The target is the transcriptional regulator AlgQ from Gammaproteobacteria.

Target sequence: MLENCKSAKERWGGVSEIIDRWLEERQQMLVQYCDLSALEATDANEALRGHKLRELCQILVDYVSAGHFEIYDQLIKEGREFEDEEALQEAGKLYAVVDETTETLLDFNDKYLETDDLGSLSDDLSRLGESLETRFSAEDRMISVLHTSHKDLVN

Starting minibinder sequence: NEESEEEESEFEAELRQEALQALIQEALPLVYNYFKRLEEMRGNRTEEEEEEIAEFFRLAAELAEAIRNADLEEIREIKREIRAIR

This is the structural model for those sequences.
Amino acid sequence: MLENCKSAKERWGGVSEIIDRWLEERQQMLVQYCDLSALEATDANEALRGHKLRELCQILVDYVSAGHFEIYDQLIKEGREFEDEEALQEAGKLYAVVDETTETLLDFNDKYLETDDLGSLSDDLSRLGESLETRFSAEDRMISVLHTSHKDLVN
Amino acid sequence: NEESEEEESEFEAELRQEALQALIQEALPLVYNYFKRLEEMRGNRTEEEEEEIAEFFRLAAELAEAIRNADLEEIREIKREIRAIR
């Protein structure tokens, strides 16, 4: 099908590969979130909860950074290449939602860089999970309107 | 299980990824809302409440493993079990 040409189809496929790798990070972040959430707040679990918390914070920052510095820009660039003004307008609203959740995610990370006290961790995980759900919903909609919707336009 | 993966069409793989994301997002509130219930049960807990809590933590560990393996049917089952705890 492709004959070594960098077509619109090849560029669309390249963005798909970038998104797929990013969603794999999301999957791993949610594994870490659930692994940590599965550890009851007991003295016996304190060291393991601390270790899992550090792992969660590392992948959380990686996920947020990849979105901010790479993924959202690639999605907007694609919307502009397809001249999809309706998708670009909706993406602006969706980005505002994503931006609103960023403070909660980074505050979670910043808090646990500064303390070994896990007394509030269960409450903080609840708030983090709620913000992650909101963020993922907006991000999935951005992918849908800026990337997935253009699949049939690239032959 | 390489042969199974090679036999999936690109379209089927896309549907599978979409289903995984949807299942994970549906499971997430079951986990984070249970922490709110745990806070409500702070203090003296009945034996029944202690059993409920132990069941939640067991299921959360199983959910993490099911997500790690992208096991859609297991995620669906665990969602039902957590929802049954309330």

Every structure and every effect on binding described here is a computational prediction, and none has been measured in the lab.

## Serine at position 1

What happens with serine in place of Asn1? This residue sits in a loop at the start of the binder and has no steady contact with AlgQ.

Result: Predicted affinity is essentially unchanged, so the starting sequence remains the working design. Ser1 makes no steady contact either, although binder Val31 now meets target Tyr33. Exchanging small polar side chains at a free end probably matters little.

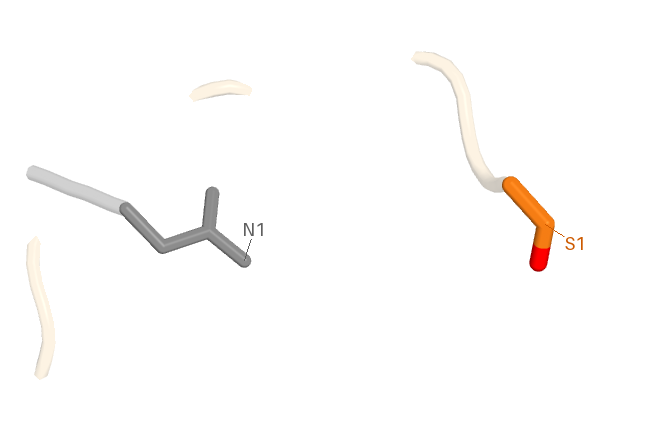
Serine in place of Asn1, with the old binder overlaid on the new pose, the old side chain in gray and the new in orange; target residues, blue in close-ups, are too distant to appear. Throughout, dashed lines are the polar contacts of just the one model drawn; the discussion ignores those that don't recur across predictions.

## Tyrosine at position 25

Gln25, in the binder's first helix, rests against target Phe136 and hydrogen bonds to target Asp140. How does tyrosine fare in its place?

Result: This variant comes out behind in the prediction and is set aside. Tyr25 still touches Phe136, but the bond to Asp140 is gone. An added contact between binder Val31 and target Tyr33 apparently cannot make up for replacing the flexible amide with a bulky ring.

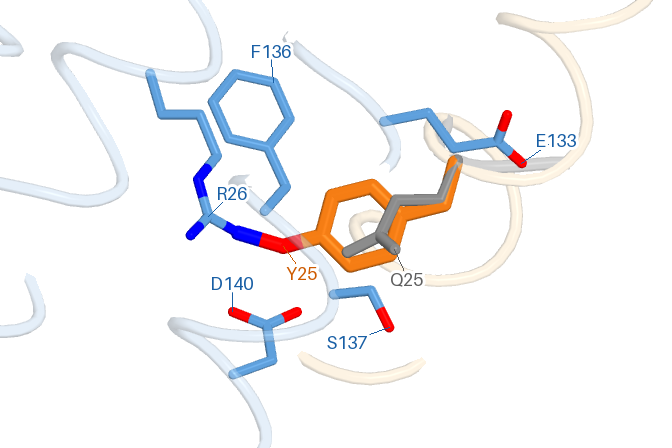
Tyrosine in place of Gln25, near target Arg26, Phe136 and Asp140.

## Leucine at position 68

In the binder's second helix, Arg68 lies against target Val31 and forms a salt bridge with target Asp35. What does leucine in place of Arg68 do?

Result: Predicted affinity falls, and arginine stays. Leu68 keeps the contact with Val31, but it has no charge to pair with Asp35, which is the likely cost.

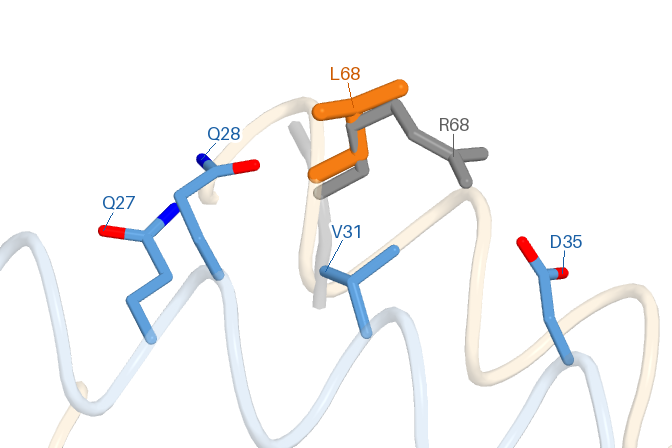
Leucine in place of Arg68, with target Gln27, Val31 and Asp35.

## Histidine at position 70

Ala70 sits in a binder loop and only grazes target Gln27. What is the effect of histidine in its place?

Result: The substitution is predicted to impair binding and is dropped. His70 finds no steady partner. Elsewhere, binder Glu14 loses its salt bridge to target Lys151, and binder Gln21 its hydrogen bond to target Arg26. A larger loop residue may shift how the binder sits.

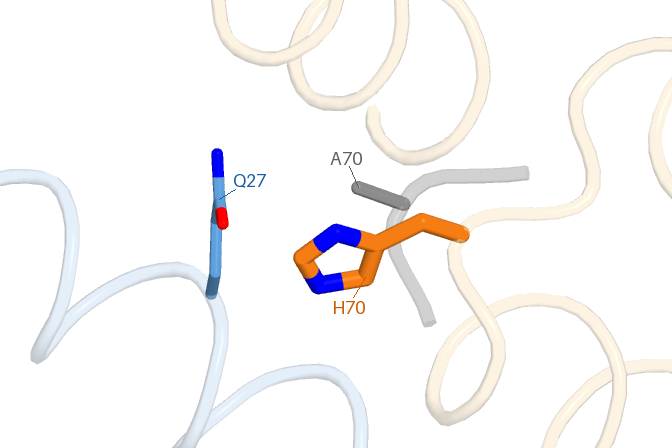
Histidine in place of Ala70, beside target Gln27.

## Alanine at position 28

Leu28, in the binder's first helix, nestles among target Leu30, Tyr33, Leu132, Glu133 and Phe136. How does the design respond to alanine in place of Leu28?

Result: Predicted affinity is far lower, so leucine is retained. The variant cannot be placed on the target with confidence, leaving its contacts unknown. A methyl group is presumably too small to fill this largely hydrophobic pocket.

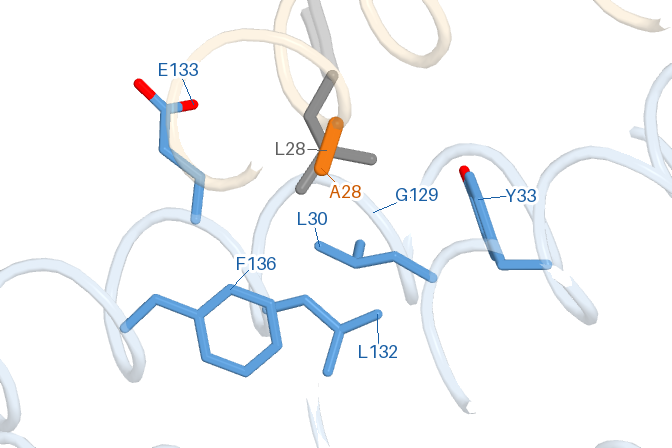
Alanine in place of Leu28, with target Leu30, Tyr33, Leu132 and Phe136.

## Arginine at position 32

Tyr32, also in the first helix, lies across target Ser126, Gly129, Glu130 and Glu133. It makes a backbone hydrogen bond to Ser126 and a side-chain one to Glu133. What follows from arginine in place of Tyr32?

Result: The change is predicted to be severely damaging and is not kept. No reliable bound arrangement emerges. Although arginine could in principle pair with the glutamates, it probably cannot reproduce the fit of tyrosine's flat ring and hydroxyl.

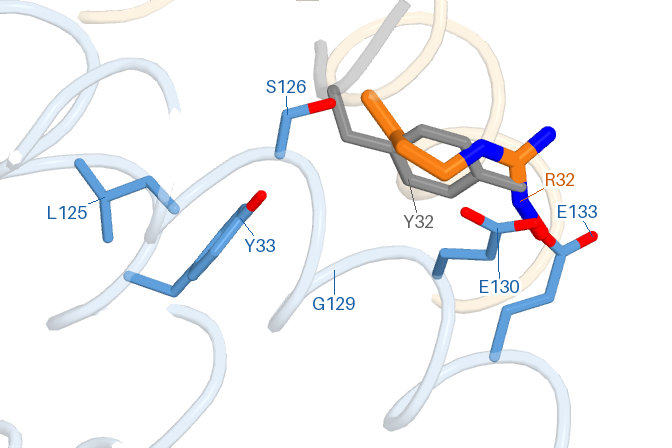
Arginine in place of Tyr32, with target Ser126, Gly129, Glu130 and Glu133.

## Phenylalanine at position 28

What about phenylalanine in place of Leu28, whose side chain contacts target Leu30, Tyr33, Leu132, Glu133 and Phe136?

Result: This variant comes out far behind in the prediction, and the working design is unchanged. Phe28 touches Leu30, Tyr33, Leu132 and now Gly129 on the target, but loses Glu133 and Phe136. Binder Gln25 also stops packing against Phe136, as does binder Tyr32 against target Ser126. The rigid ring seems to be a poor shape for the pocket, hydrophobic though it is.

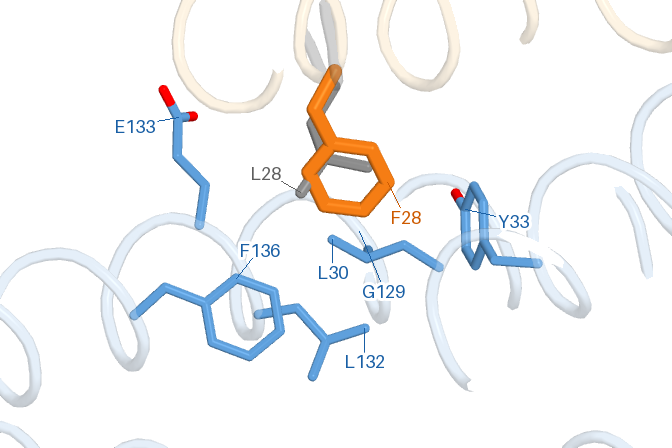
Phenylalanine in place of Leu28, among target Leu30, Tyr33, Gly129, Leu132 and Phe136.

## Lysine at position 70

The binder's loop residue Ala70 makes only glancing contact with target Gln27. How does lysine do in its place?

Result: Predicted affinity is lower, and alanine remains. Lys70 forms a salt bridge with target Glu24, and binder Ile24 reaches Gln27. However, hydrogen bonds disappear between binder Gln21 and target Arg26, and between the backbone of binder Ile67 and Gln27. As with histidine, a larger residue here may disturb more than it adds.

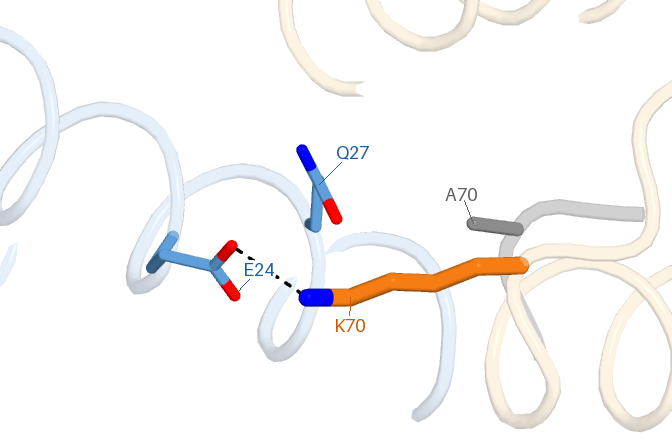
Lysine in place of Ala70, with target Glu24 and Gln27.

## Isoleucine at position 57

Phe57, in the binder's second helix, leans on target Ala38, Leu39 and Glu40, where a helix gives way to a loop. What does isoleucine in place of Phe57 bring?

Result: Predicted affinity rises, and this variant becomes the working design. Ile57 keeps Ala38 and Glu40 but lets go of Leu39. Binder Gln21 and Ile24 gain contacts with target Leu23 and Gln27 respectively, and binder Gln25 hydrogen bonds to the backbone of target Phe136. The smaller side chain may let the first helix settle more closely.

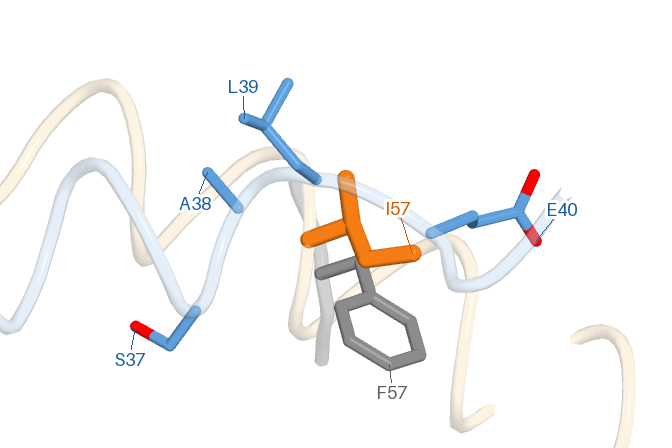
Isoleucine in place of Phe57, beside target Ala38, Leu39 and Glu40.

## Histidine at position 68

Binder Arg68 touches target Val31 and pairs with the negative charge of target Asp35. How does histidine in its place compare?

Result: It is predicted to impair binding, so the working design keeps arginine. His68 touches Val31 without forming the salt bridge. Binder Ala60 gains contact with target Ser37, while binder Lys36 loses its packing against target Glu130. Shorter and mostly neutral, histidine probably shares leucine's inability to pair with Asp35.

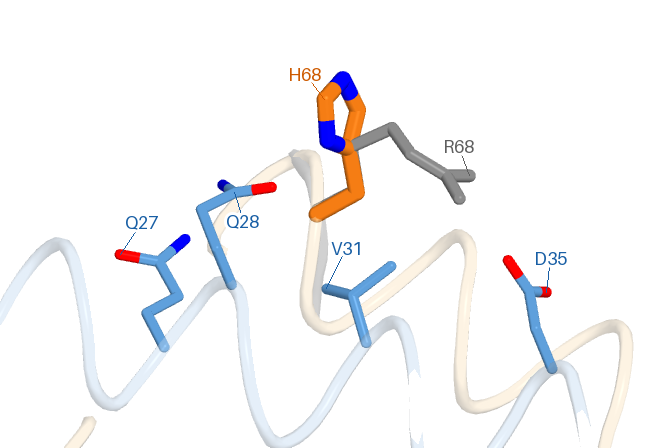
Histidine in place of Arg68, with target Gln27, Val31 and Asp35.

## Arginine at position 36

Lys36, in the binder's first helix, rests against target Glu130 and forms a salt bridge with it. What changes with arginine in place of Lys36?

Result: The substitution is predicted to be advantageous and joins Ile57 in the working design. In this model Arg36 merely brushes target Ser126, so the contacts do not explain the gain.

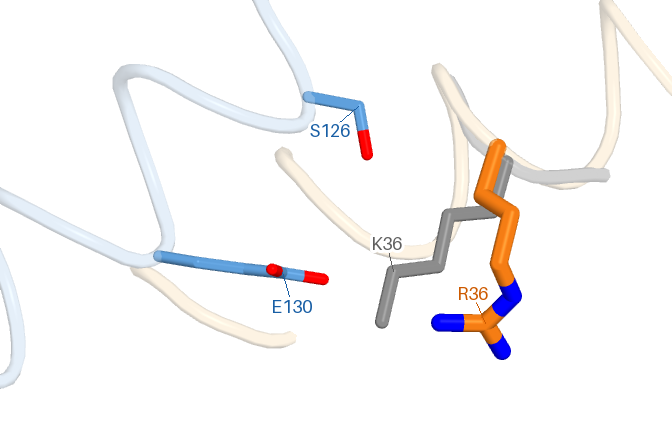
Arginine in place of Lys36, near target Ser126 and Glu130.

## Tyrosine at position 56

Phe56, in the binder's second helix, scarcely reaches target Ser37. What happens with tyrosine in its place?

Result: This variant comes out ahead in the prediction, and Tyr56 is carried forward with Ile57 and Arg36. It presses against Ser37 and hydrogen bonds to it. Binder Ile67 also gains contact with target Leu30, though binder Gln25 loses its bond to the backbone of target Phe136. The added hydroxyl likely gives the ring a way to engage the polar serine.

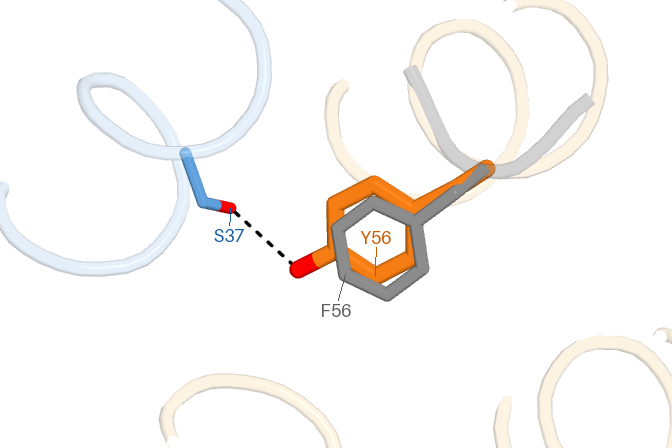
Tyrosine in place of Phe56, beside target Ser37.

## Threonine at position 68

In the working design, Arg68 makes a backbone hydrogen bond to target Gln27, touches target Val31 and forms the salt bridge with target Asp35. What does threonine in place of Arg68 do?

Result: Predicted affinity falls sharply, and the substitution is discarded. Thr68 only skims Gln27 and Val31. Like leucine and histidine it loses the salt bridge, and it appears too short to preserve even the packing that they keep.

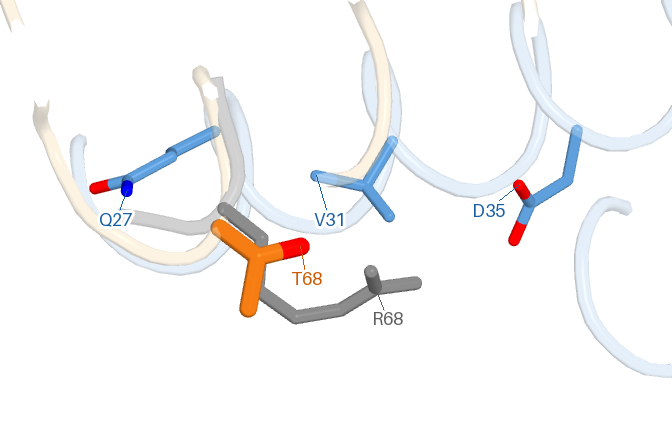
Threonine in place of Arg68, with target Gln27, Val31 and Asp35.

## Phenylalanine at position 32

Binder Tyr32 covers target Ser126, Gly129, Glu130 and Glu133, with hydrogen bonds to Ser126 and Glu133. How does phenylalanine, the same ring without the hydroxyl, fare in its place?

Result: The variant is predicted to impair binding greatly, so tyrosine stays. Phe32 preserves the packing and the backbone bond to Ser126, but the bond to Glu133 is lost, as is the contact of binder Ile67 with target Leu30. This suggests that the hydroxyl's bond to the glutamate is a major part of what tyrosine contributes.

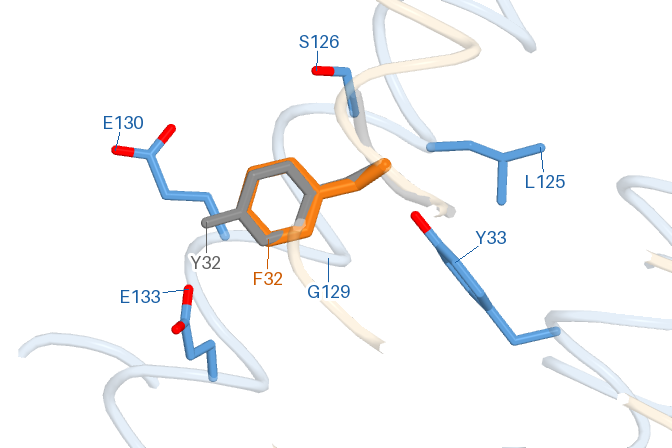
Phenylalanine in place of Tyr32, with target Ser126, Gly129, Glu130 and Glu133.

## Valine at position 28

Binder Leu28 still occupies the pocket formed by target Leu30, Tyr33, Leu132, Glu133 and Phe136. What is the effect of valine in its place?

Result: Predicted affinity is much lower, and leucine is kept. Val28 reaches Leu30, Glu133 and Phe136 but misses Tyr33 and Leu132. Binder Gln17, Leu20 and Glu39 lose their packing against target Leu23, Gln27 and Ser122 respectively, and Glu39 ends up near the like charge of target Asp123. Valine is probably too short to fill the pocket.

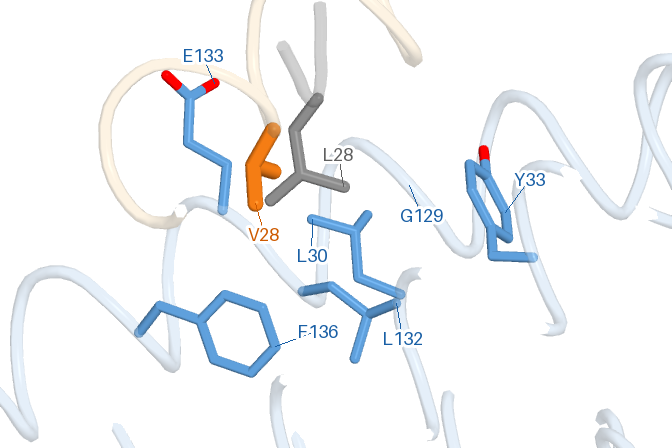
Valine in place of Leu28, among target Leu30, Tyr33, Leu132, Glu133 and Phe136.

## Leucine at position 35

Phe35, in the binder's first helix, spans target Tyr33, Ser37, Ser122, Leu125 and Ser126. How does the design respond to leucine in place of Phe35?

Result: This variant comes out far behind in the prediction and is not adopted. Leu35 retains Ser37, Leu125 and Ser126 but loses Tyr33 and Ser122. Binder Gln21 gives up its hydrogen bond to target Arg26, and binder Glu39 loses both its contact with Ser122 and its bond to the backbone of target Asp123. The broad ring seems necessary to bridge this patch.

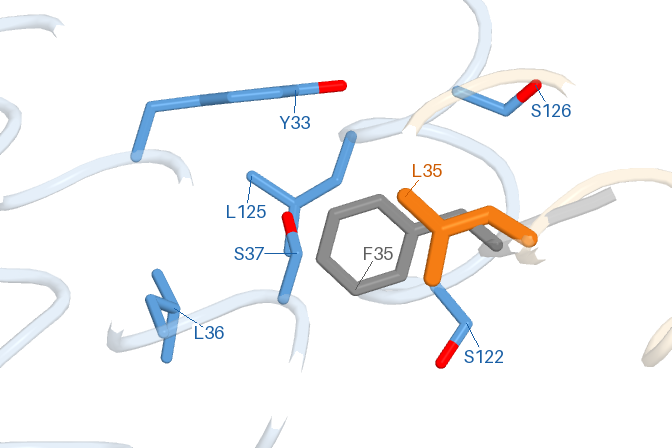
Leucine in place of Phe35, with target Tyr33, Ser37, Ser122, Leu125 and Ser126.

## What AlgQ wants from a binder

The best design overall carries arginine in place of Lys36, tyrosine in place of Phe56 and isoleucine in place of Phe57. Its predicted affinity is far higher than that of the starting design, and its interface is modelled with confidence.

Final sequence: NEESEEEESEFEAELRQEALQALIQEALPLVYNYFRRLEEMRGNRTEEEEEEIAEYIRLAAELAEAIRNADLEEIREIKREIRAIR

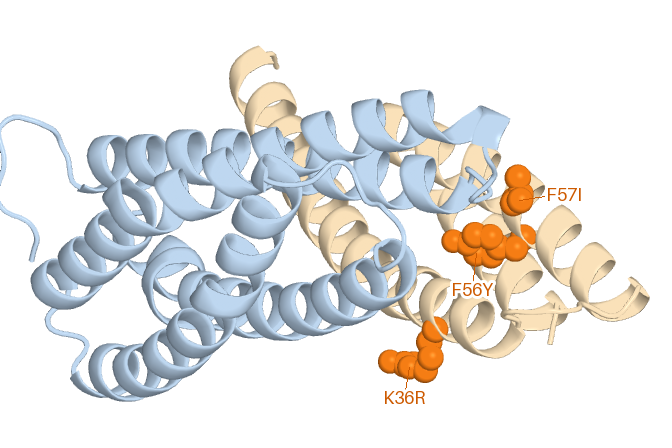
The whole final complex, with the target in pale blue, the binder in pale orange and the side chains that differ from the start as orange spheres.

The predictions favor an interface built on Leu28, Tyr32 and Phe35 in the binder's first helix. Position 28 calls for leucine's size and shape in the pocket lined by target Leu30, Tyr33, Leu132 and Phe136. Position 32 does best with a ring bearing a hydroxyl for target Glu133, and position 35 with an aromatic side chain reaching from target Tyr33 to Ser122. Nearby, glutamine is preferred to tyrosine at 25, and arginine to lysine at 36. In the final model, Arg36 forms a salt bridge with target Glu130.

On the second helix, the predictions favor a long, positively charged residue at 68 to pair with target Asp35, tyrosine at 56 to hydrogen bond with target Ser37, and the compact hydrophobic isoleucine at 57 against target Ala38 and Glu40. They weigh against shrinking or enlarging Leu28, removing the hydroxyl of Tyr32 or the ring of Phe35, giving up the charge of Arg68, and putting larger residues such as histidine or lysine in place of Ala70.